# Substitutions in a nanobody against a colicin immunity protein

The target was a colicin immunity protein from Enterobacterales.

Target sequence: MSIYLKDYIDSFIEKKITADEFADSYMSKWKCERDGNLLEKDEDHLSELLSSTFCLADMYNPDDDREEYELNEDQLRDGINKLVLDYLTKK

Starting nanobody, numbered sequentially rather than by an antibody scheme: QVQLVESGGGLVQAGGSLRLSCAASGYIDSIKIIGWFRQAPGKEREGVAAMRIRYGNPLYADSVKGRFTISRDKGKNTVYLQMDSLKPEDTATYYCAAETSTSIRHYGYHWGQGTQVTVSS

This is the structural model for those sequences.
């Protein structure tokens, strides 16, 4: 369920799971819901939050060889927090 | 089930300060995120500041960083927005809003009625 992805986002923001756990698992869960045609049932603003979060998770790199466009854990968490704030403005 | 009531708006000269209050009542244990949002006439609503109740690191819009401070009084279920160094572009209706959850996968969104802030030059 796509709203379950929202719960997973909140768990990461609240530091209940690490960025290492979150990034790969979130992307896997998102693809699973896409392939099951569950994402198309989401209202537009939730869908935007979930897909934009996928893009940030894809840029996460925990290692010191990070490129300038890649994100460490704090940058990932801050970026997703900003996406959540934007999402809330439209609710 | 959750009620939000804003207060503290008014008319102030540029450079001045105001403090907005948002009193939360009802099923307040369900609130996960609470924050301040604003809308000027003819403009889209925008987020100003927000905080997560259980994990309190505040988030601010770039346009208000260093000037506005969100804070919370645990004992009174009240959230504040301290607005300093006010500018005419801060003129807007300010809303308190919350995201709630009573169980996994069940989210609610609640908005106050708004309070007007007018900053004169």
């Amino acid at each position: 369920m796509s709203i379950y992805l929202k719960d997973y986002i909140d768990s990461f923001i609240e530091k209940k799971i690490t960025a290492d756990e979150f990034a790969d698992s979130y992307m896997s869960k998102w693809k699973c819901e896409r392939d099951g045609n569950l994402l198309e049932k989401d209202e537009d603003h939730l869908s935007e939050l979930l897909s934009s979060t996928f893009c940030l998770a894809d840029m996460y790199n925990p290692d010191d060889d990070r490129e300038e466009y890649e994100l460490n854990e704090d940058q990932l968490r801050d970026g997703i927090n900003k996406l959540v704030l934007d999402y809330l403005t439209k609710k | 089930q959750v009620q939000l009531v804003e207060s503290g708006g008014g008319l102030v000269q540029a450079g001045g300060s105001l403090r907005l209050s948002c009193a939360a009542s009802g099923y307040i244990d369900s609130i996960k995120i609470i924050g301040w949002f604003r809308q000027a006439p003819g403009k889209e609503r925008e987020g100003v500041a927000a905080m997560r109740i259980r994990y309190g690191n505040p988030l601010y819009a770039d346009s208000v960083k260093g000037r506005f401070t969100i804070s919370r009084d645990k004992g009174k279920n009240t959230v504040y927005l301290q607005m300093d160094s006010l500018k005419p572009e801060d003129t807007a209706t300010y809303y308190c809003a919350a995201e709630t959850s009573t169980s996994i996968r069940h989210y609610g969104y609640h908005w106050g009625q708004g309070t007007q802030v007018t900053v004169s030059s």

All structures and binding effects described here were computed, not measured.

1. The p.Arg52Thr and p.Tyr109Trp substitutions together sharply reduced predicted affinity, so the starting design remained the template. Binder Arg52 (CDR2) had formed salt bridges with target Asp10 and Glu14, while Tyr109 (CDR3) had hydrogen-bonded to target Tyr87. The variant could not be placed reliably, and neither change could be singled out.

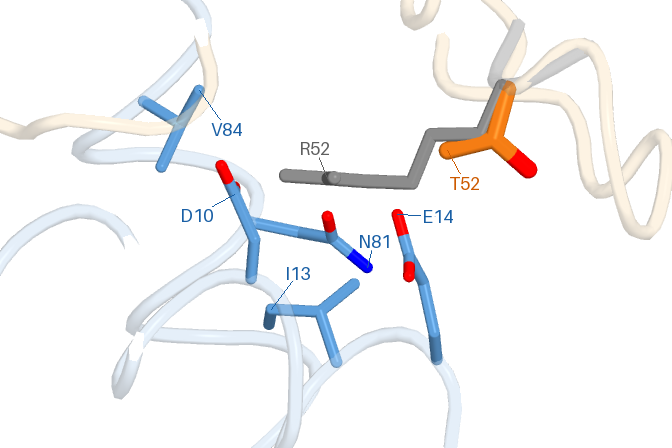
p.Arg52Thr, laid onto the earlier pose near target Asp10, Ile13 and Glu14, with the old side chain gray, the new one orange and target residues blue. Here and below, any dashes link polar atoms that lie close in one sampled model; the description keeps to bonds found in a majority of the models.

2. The verdict on p.Leu59Gln with p.Tyr107Arg was reduced predicted binding, and both were discarded. Binder Leu59 (CDR2) had rested against target Asn81 and Leu85. Tyr107 (CDR3) had lain on target Ile3 and Lys6 and hydrogen-bonded to Asp7 and Asp10. Losing nonpolar surface may have mattered, but the new binding mode was uncertain.

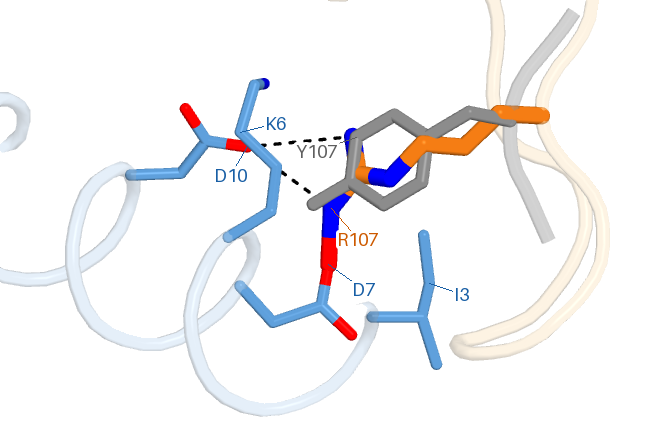
p.Tyr107Arg with target Ile3, Lys6, Asp7 and Asp10.

3. What p.Ser101Arg produced was tighter predicted binding, and this variant became the template. Serine at this CDR3 position had made no consistent contact. The longer, positive arginine reached target Ile3 and formed a salt bridge with Asp7, while binder Ile104 and Arg105 left target Tyr4. This step alone could not establish that the new contacts caused the gain.

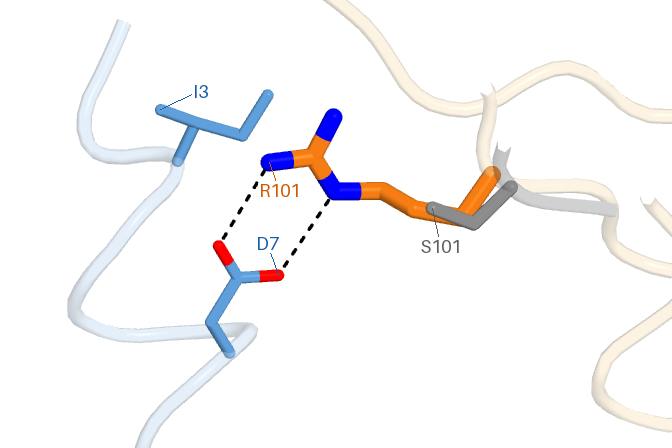
p.Ser101Arg with target Ile3 and Asp7.

4. Taken on its own, p.Glu99Gln appeared to disfavor binding strongly in the model and was rejected. Binder Glu99 (CDR3) had paired with target Lys6 and touched Leu88, despite lying near the like-charged Asp10. Glutamine, similar in size but neutral, yielded no dependable pose. The salt bridge probably outweighed the nearby repulsion.

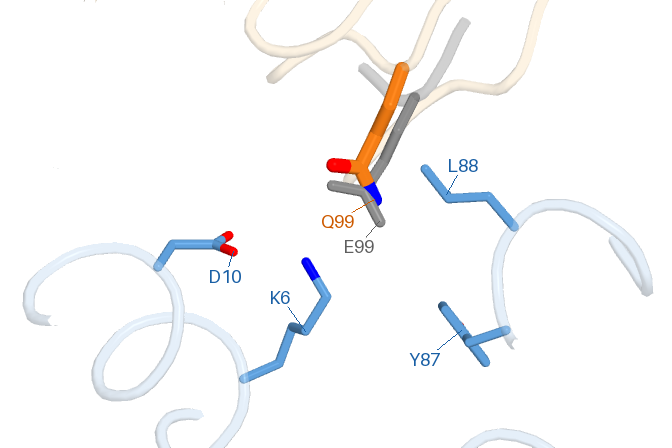
p.Glu99Gln with target Lys6, Asp10 and Leu88.

5. Owing to p.Arg52Tyr and p.Tyr55Thr, the modelled complex strengthened, and both CDR2 changes entered the template. Binder Tyr52 replaced arginine's two salt bridges with a hydrogen bond to target Asp10 and packing along Asp10, Ile13 and Glu14. Thr55 gave up tyrosine's contacts with target Lys15 but hydrogen-bonded to Glu14. Binder Lys32 (CDR1) gained a salt bridge to target Asp7, although Tyr107 lost some hydrogen bonding. The credit belonged to the pair, which suggested that neutral hydroxyl groups could serve this acidic helix well.

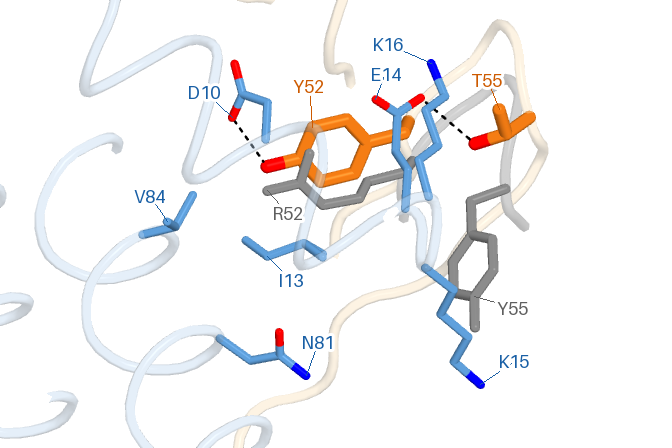
p.Arg52Tyr and p.Tyr55Thr with target Asp10, Ile13, Glu14 and Lys15.

6. The p.Glu99Tyr variant's predicted affinity decreased, leaving the template unchanged. Tyrosine still touched target Leu88 but could not form the salt bridge to Lys6. As with glutamine, relieving the repulsion from target Asp10 apparently did not repay the lost charge pair.

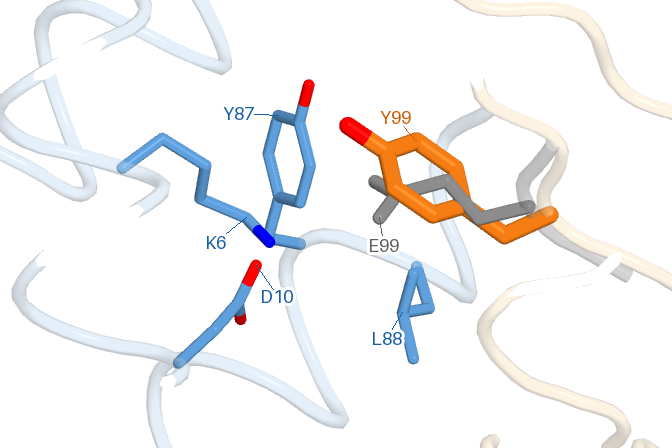
p.Glu99Tyr with target Lys6, Asp10 and Leu88.

7. The p.Tyr107His and p.Tyr109Pro substitutions reduced predicted affinity and were not kept. Binder His107 held none of tyrosine's contacts with target Ile3, Lys6 and Asp7, and Pro109 touched Lys91 but no longer Tyr87. Binder Arg101 also lost its salt bridge, and framework Trp111 its hydrogen bond to the target Lys91 backbone. Either change could have disturbed CDR3, particularly as proline restricts the main chain.

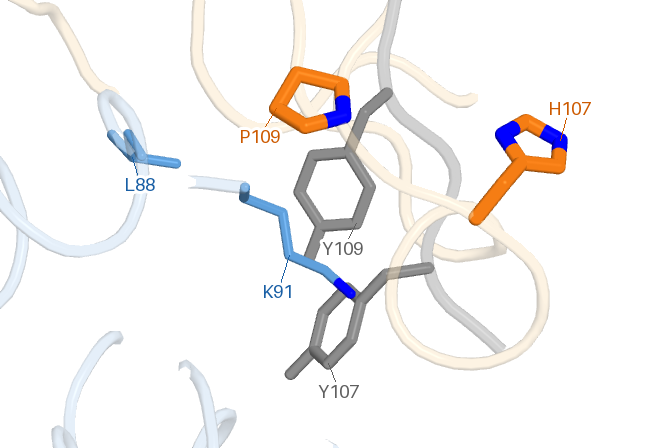
p.Tyr107His and p.Tyr109Pro near target Leu88 and Lys91, with the old binder laid onto the new pose.

8. The verdict on p.Leu59Ile with p.Tyr107Phe was essentially unchanged predicted binding, so the template stood. Binder Ile59 kept target Asn81 and Leu85 but lost Val84. Phe107 stayed against target Lys6 while losing Ile3 and the hydrogen bond to Asp7. Unless the two effects offset each other, the ring at 107 mattered more than its hydroxyl.

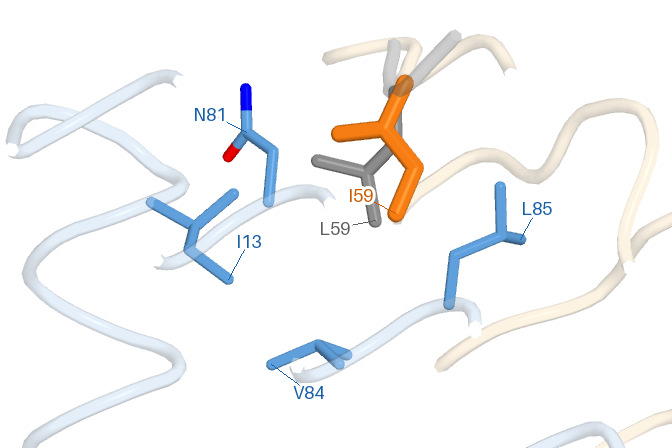
p.Leu59Ile with target Asn81, Val84 and Leu85.

9. What p.Ala50Lys produced was much the same predicted binding, and it was not adopted. Alanine at this CDR2 position had only grazed target Leu85, whereas lysine hydrogen-bonded to Asn81 and lay along Val84 and Leu85. However, binder Lys65 lost its salt bridge to target Asp78, and binder Asn57 left target Glu14. Gains and losses may have cancelled.

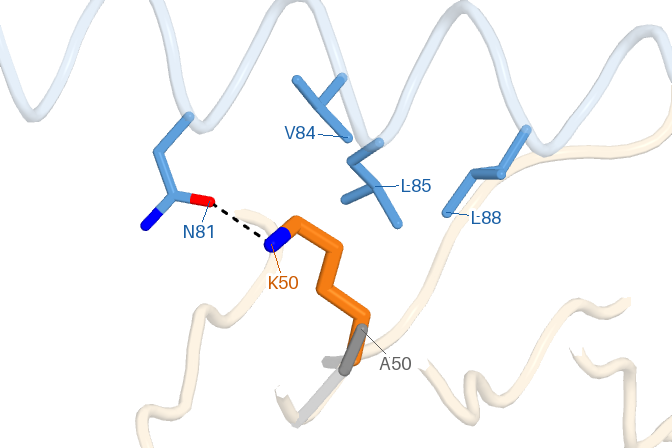
p.Ala50Lys with target Asn81, Val84 and Leu85.

10. Taken on its own, p.Tyr107Lys appeared highly unfavorable for predicted binding and was dropped. Lysine abandoned target Ile3, Lys6 and Asp7 and touched Glu43 instead. Binder Arg101, Tyr109 and Trp111 lost polar contacts too. A flexible positive chain was probably a poor replacement for a ring lying against the target's own Lys6.

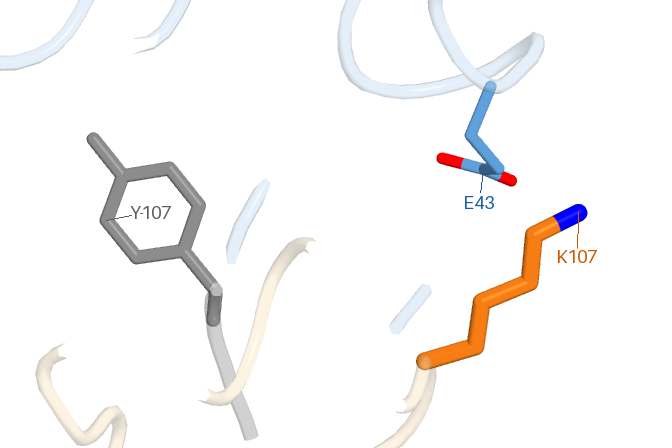
p.Tyr107Lys with target Glu43, the old binder laid onto the new pose.

11. Owing to p.Ile33Phe, the modelled complex weakened greatly, and the template kept isoleucine. Both side chains at this CDR1 position touched target Leu88. With phenylalanine, however, binder Glu99 lost Leu88, Leu59 lost target Val84, and framework Arg45 lost a hydrogen bond to the target Thr89 backbone. The larger ring may have crowded the interface.

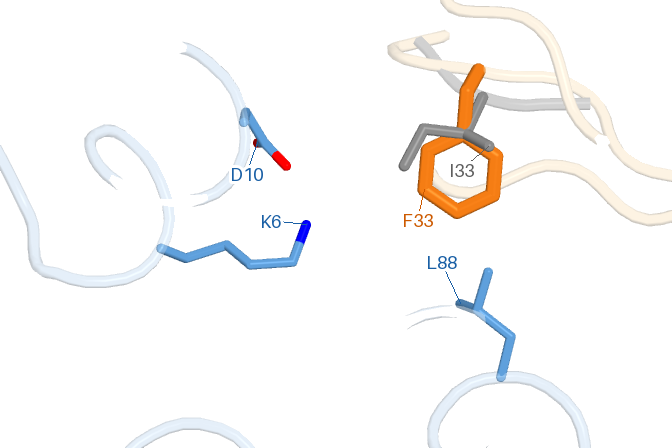
p.Ile33Phe with target Lys6, Asp10 and Leu88.

12. The predicted affinity of the variant carrying p.Ile33Tyr and p.Tyr52Lys decreased steeply, and it was set aside. Binder Tyr33 kept target Leu88 and added a hydrogen bond to Asp10. Lys52 formed salt bridges with target Asp10 and Glu14 but left Ile13. Meanwhile, binder Lys32 lost its bridges to both Asp7 and Asp10. Crowding by a ring at 33 was again plausible, although the lysine could have contributed.

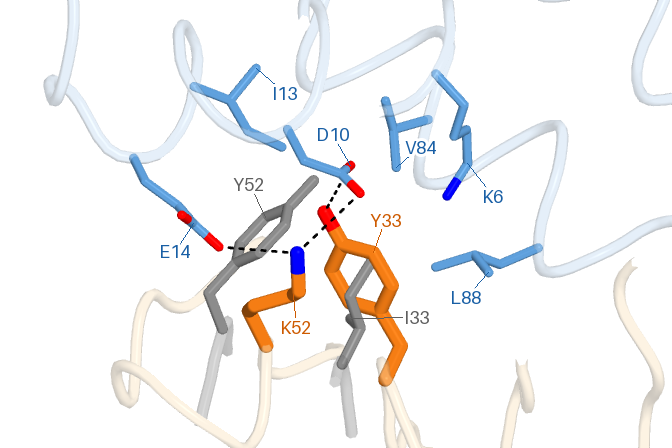
p.Ile33Tyr and p.Tyr52Lys with target Asp10, Ile13, Glu14 and Leu88.

13. The p.Ile34Leu and p.Asn57Val substitutions enhanced predicted affinity, giving a new template. Neither side chain at binder position 34 (CDR1) contacted the target consistently. In CDR2, Asn57 had touched only target Glu14, whereas Val57 also covered the hydrophobic Ile13. That packing offered a likely explanation, but an indirect effect of Leu34 could not be excluded.

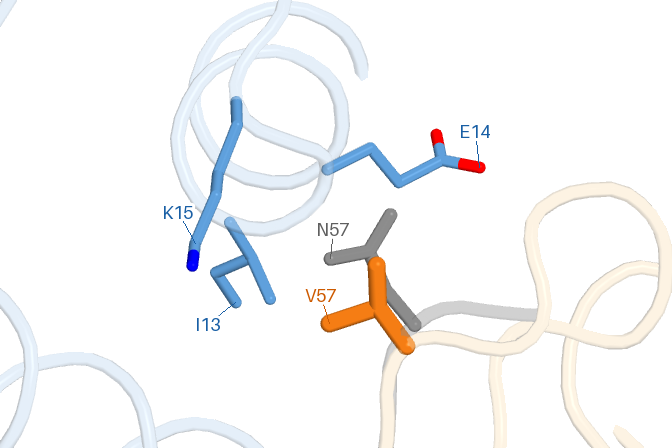
p.Asn57Val with target Ile13 and Glu14.

14. The verdict on p.Arg101Tyr was little change in predicted binding, and arginine was retained. Tyrosine lost both target Ile3 and the salt bridge to Asp7, with no stable contact in their place. Those contacts were therefore dispensable in this template and did not readily explain the gain in step 3.

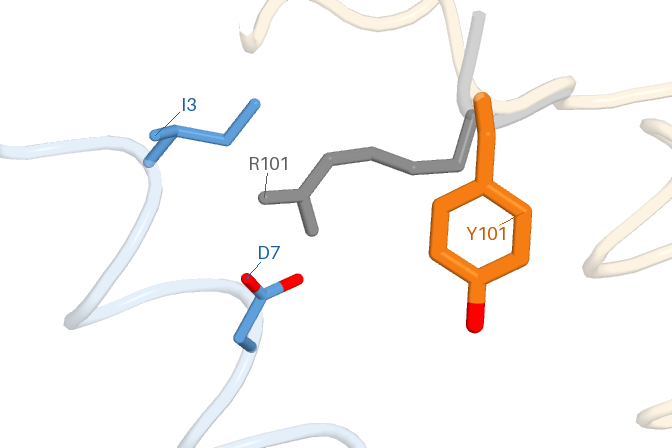
p.Arg101Tyr with target Ile3 and Asp7.

15. What p.Arg105Met and p.Tyr109Phe produced was practically unaltered predicted binding, and neither was carried forward. Binder Met105 (CDR3) touched target Met1, as arginine had. Phe109 remained against target Tyr87 and Lys91 without the hydrogen bond. Neither the charge at 105 nor the hydroxyl at 109 seemed essential.

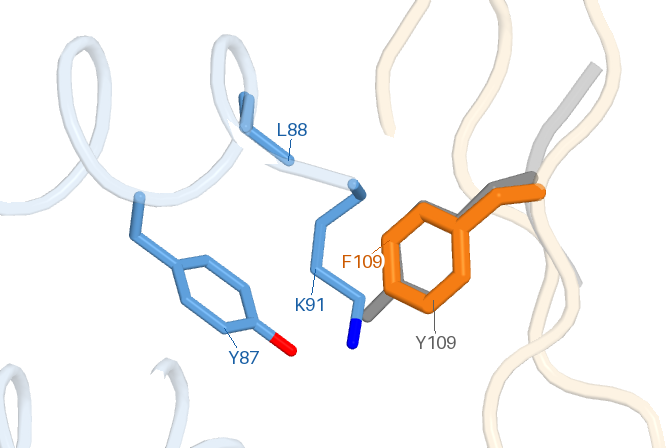
p.Tyr109Phe with target Tyr87 and Lys91.

16. Taken together, p.Ile33Val and p.Tyr109Arg appeared binding-neutral in the model, so the template stayed. The smaller binder Val33 only brushed target Leu88. Arg109 exchanged ring packing for hydrogen bonds to the target backbone at Tyr87, Leu88 and Lys90, a fitting role for a positive group at a helix's C-terminal end. Binder Lys32 lost its bridge to target Asp7, so opposing effects may have balanced.

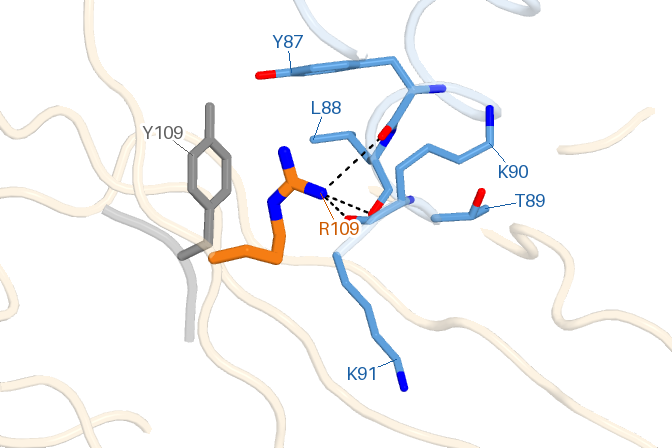
p.Tyr109Arg with target Tyr87, Leu88 and Lys90.

17. Owing to p.Leu59Phe and p.Tyr107Lys, the modelled complex weakened, and both were rejected. Binder Phe59 extended its packing from target Asn81 to Ile13, Val84 and Leu85, but Lys107 made no lasting contact. Binder Val57 lost target Ile13, and Asp62 its salt bridge to target Lys82. Given step 10, lysine was the likelier cause, and the value of Phe59 remained unresolved.

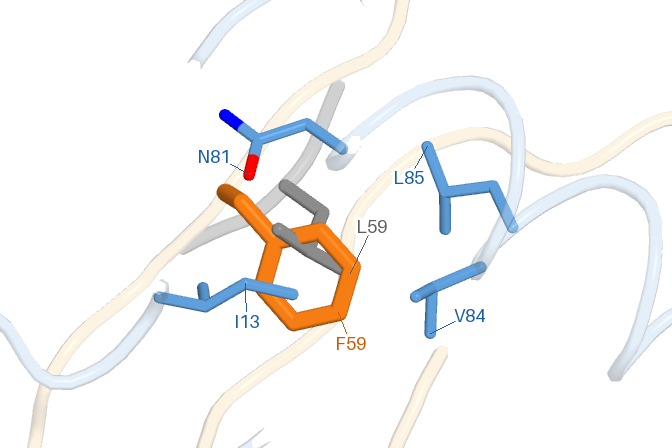
p.Leu59Phe with target Ile13, Asn81, Val84 and Leu85.

18. The predicted affinity of the variant with p.Thr55Ser and p.Glu99Asp decreased markedly, and the template was kept. Binder Ser55 preserved the contacts with target Glu14, and Asp99 those with Lys6 and Leu88. Binder Tyr109 and Trp111, however, lost their hydrogen bonds to target Tyr87 and Lys91. The shorter aspartate may have shifted CDR3, but the contacts did not clearly explain so large a loss, and serine was not tested alone.

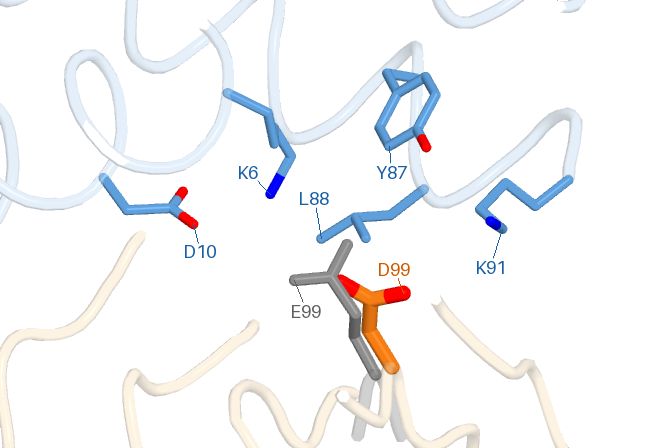
p.Glu99Asp with target Lys6, Tyr87, Leu88 and Lys91.

The best design was the template from step 13, carrying p.Ile34Leu, p.Arg52Tyr, p.Tyr55Thr, p.Asn57Val and p.Ser101Arg. It was predicted to bind far better than the starting nanobody, with a confidently modelled interface.

Final sequence: QVQLVESGGGLVQAGGSLRLSCAASGYIDSIKILGWFRQAPGKEREGVAAMYIRTGVPLYADSVKGRFTISRDKGKNTVYLQMDSLKPEDTATYYCAAETRTSIRHYGYHWGQGTQVTVSS

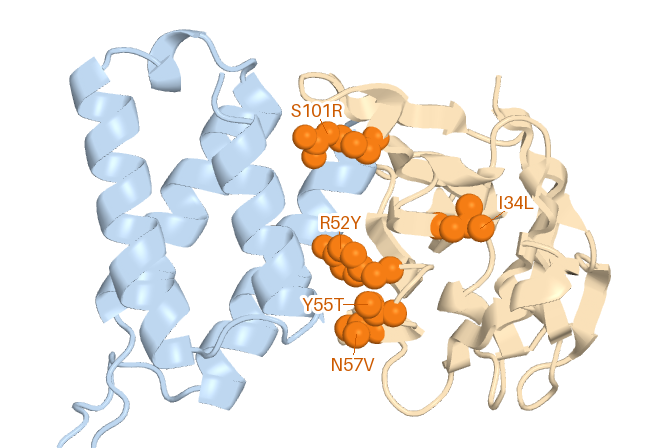
The final complex, with the target pale blue, the binder pale orange and side chains that differ from the start as orange spheres.

The predictions favored a binder spanning two helical patches of the target. Along target Ile3 to Glu14, they favored glutamate at binder position 99 opposite Lys6, and tyrosine or phenylalanine at 107 against that same lysine. Binder Lys32 paired with Asp7 and Asp10, while Tyr52, Thr55 and Val57 supplied hydroxyl groups and packing around Asp10, Ile13 and Glu14. Position 101 accepted arginine or tyrosine.

Along target Asn81 to Lys91, the predictions favored a compact aliphatic residue at binder position 33 against Leu88, and leucine or isoleucine at 59. Framework Phe37 and Trp111 covered the target's C-terminal stretch but were never varied, and position 109 tolerated tyrosine, phenylalanine or arginine in the combinations tried.

The changes to avoid, on these predictions, were aromatic bulk at binder position 33, a positive chain at 107 and replacement of Glu99. Extra contacts at a substituted residue were a poor guide when neighboring residues lost theirs.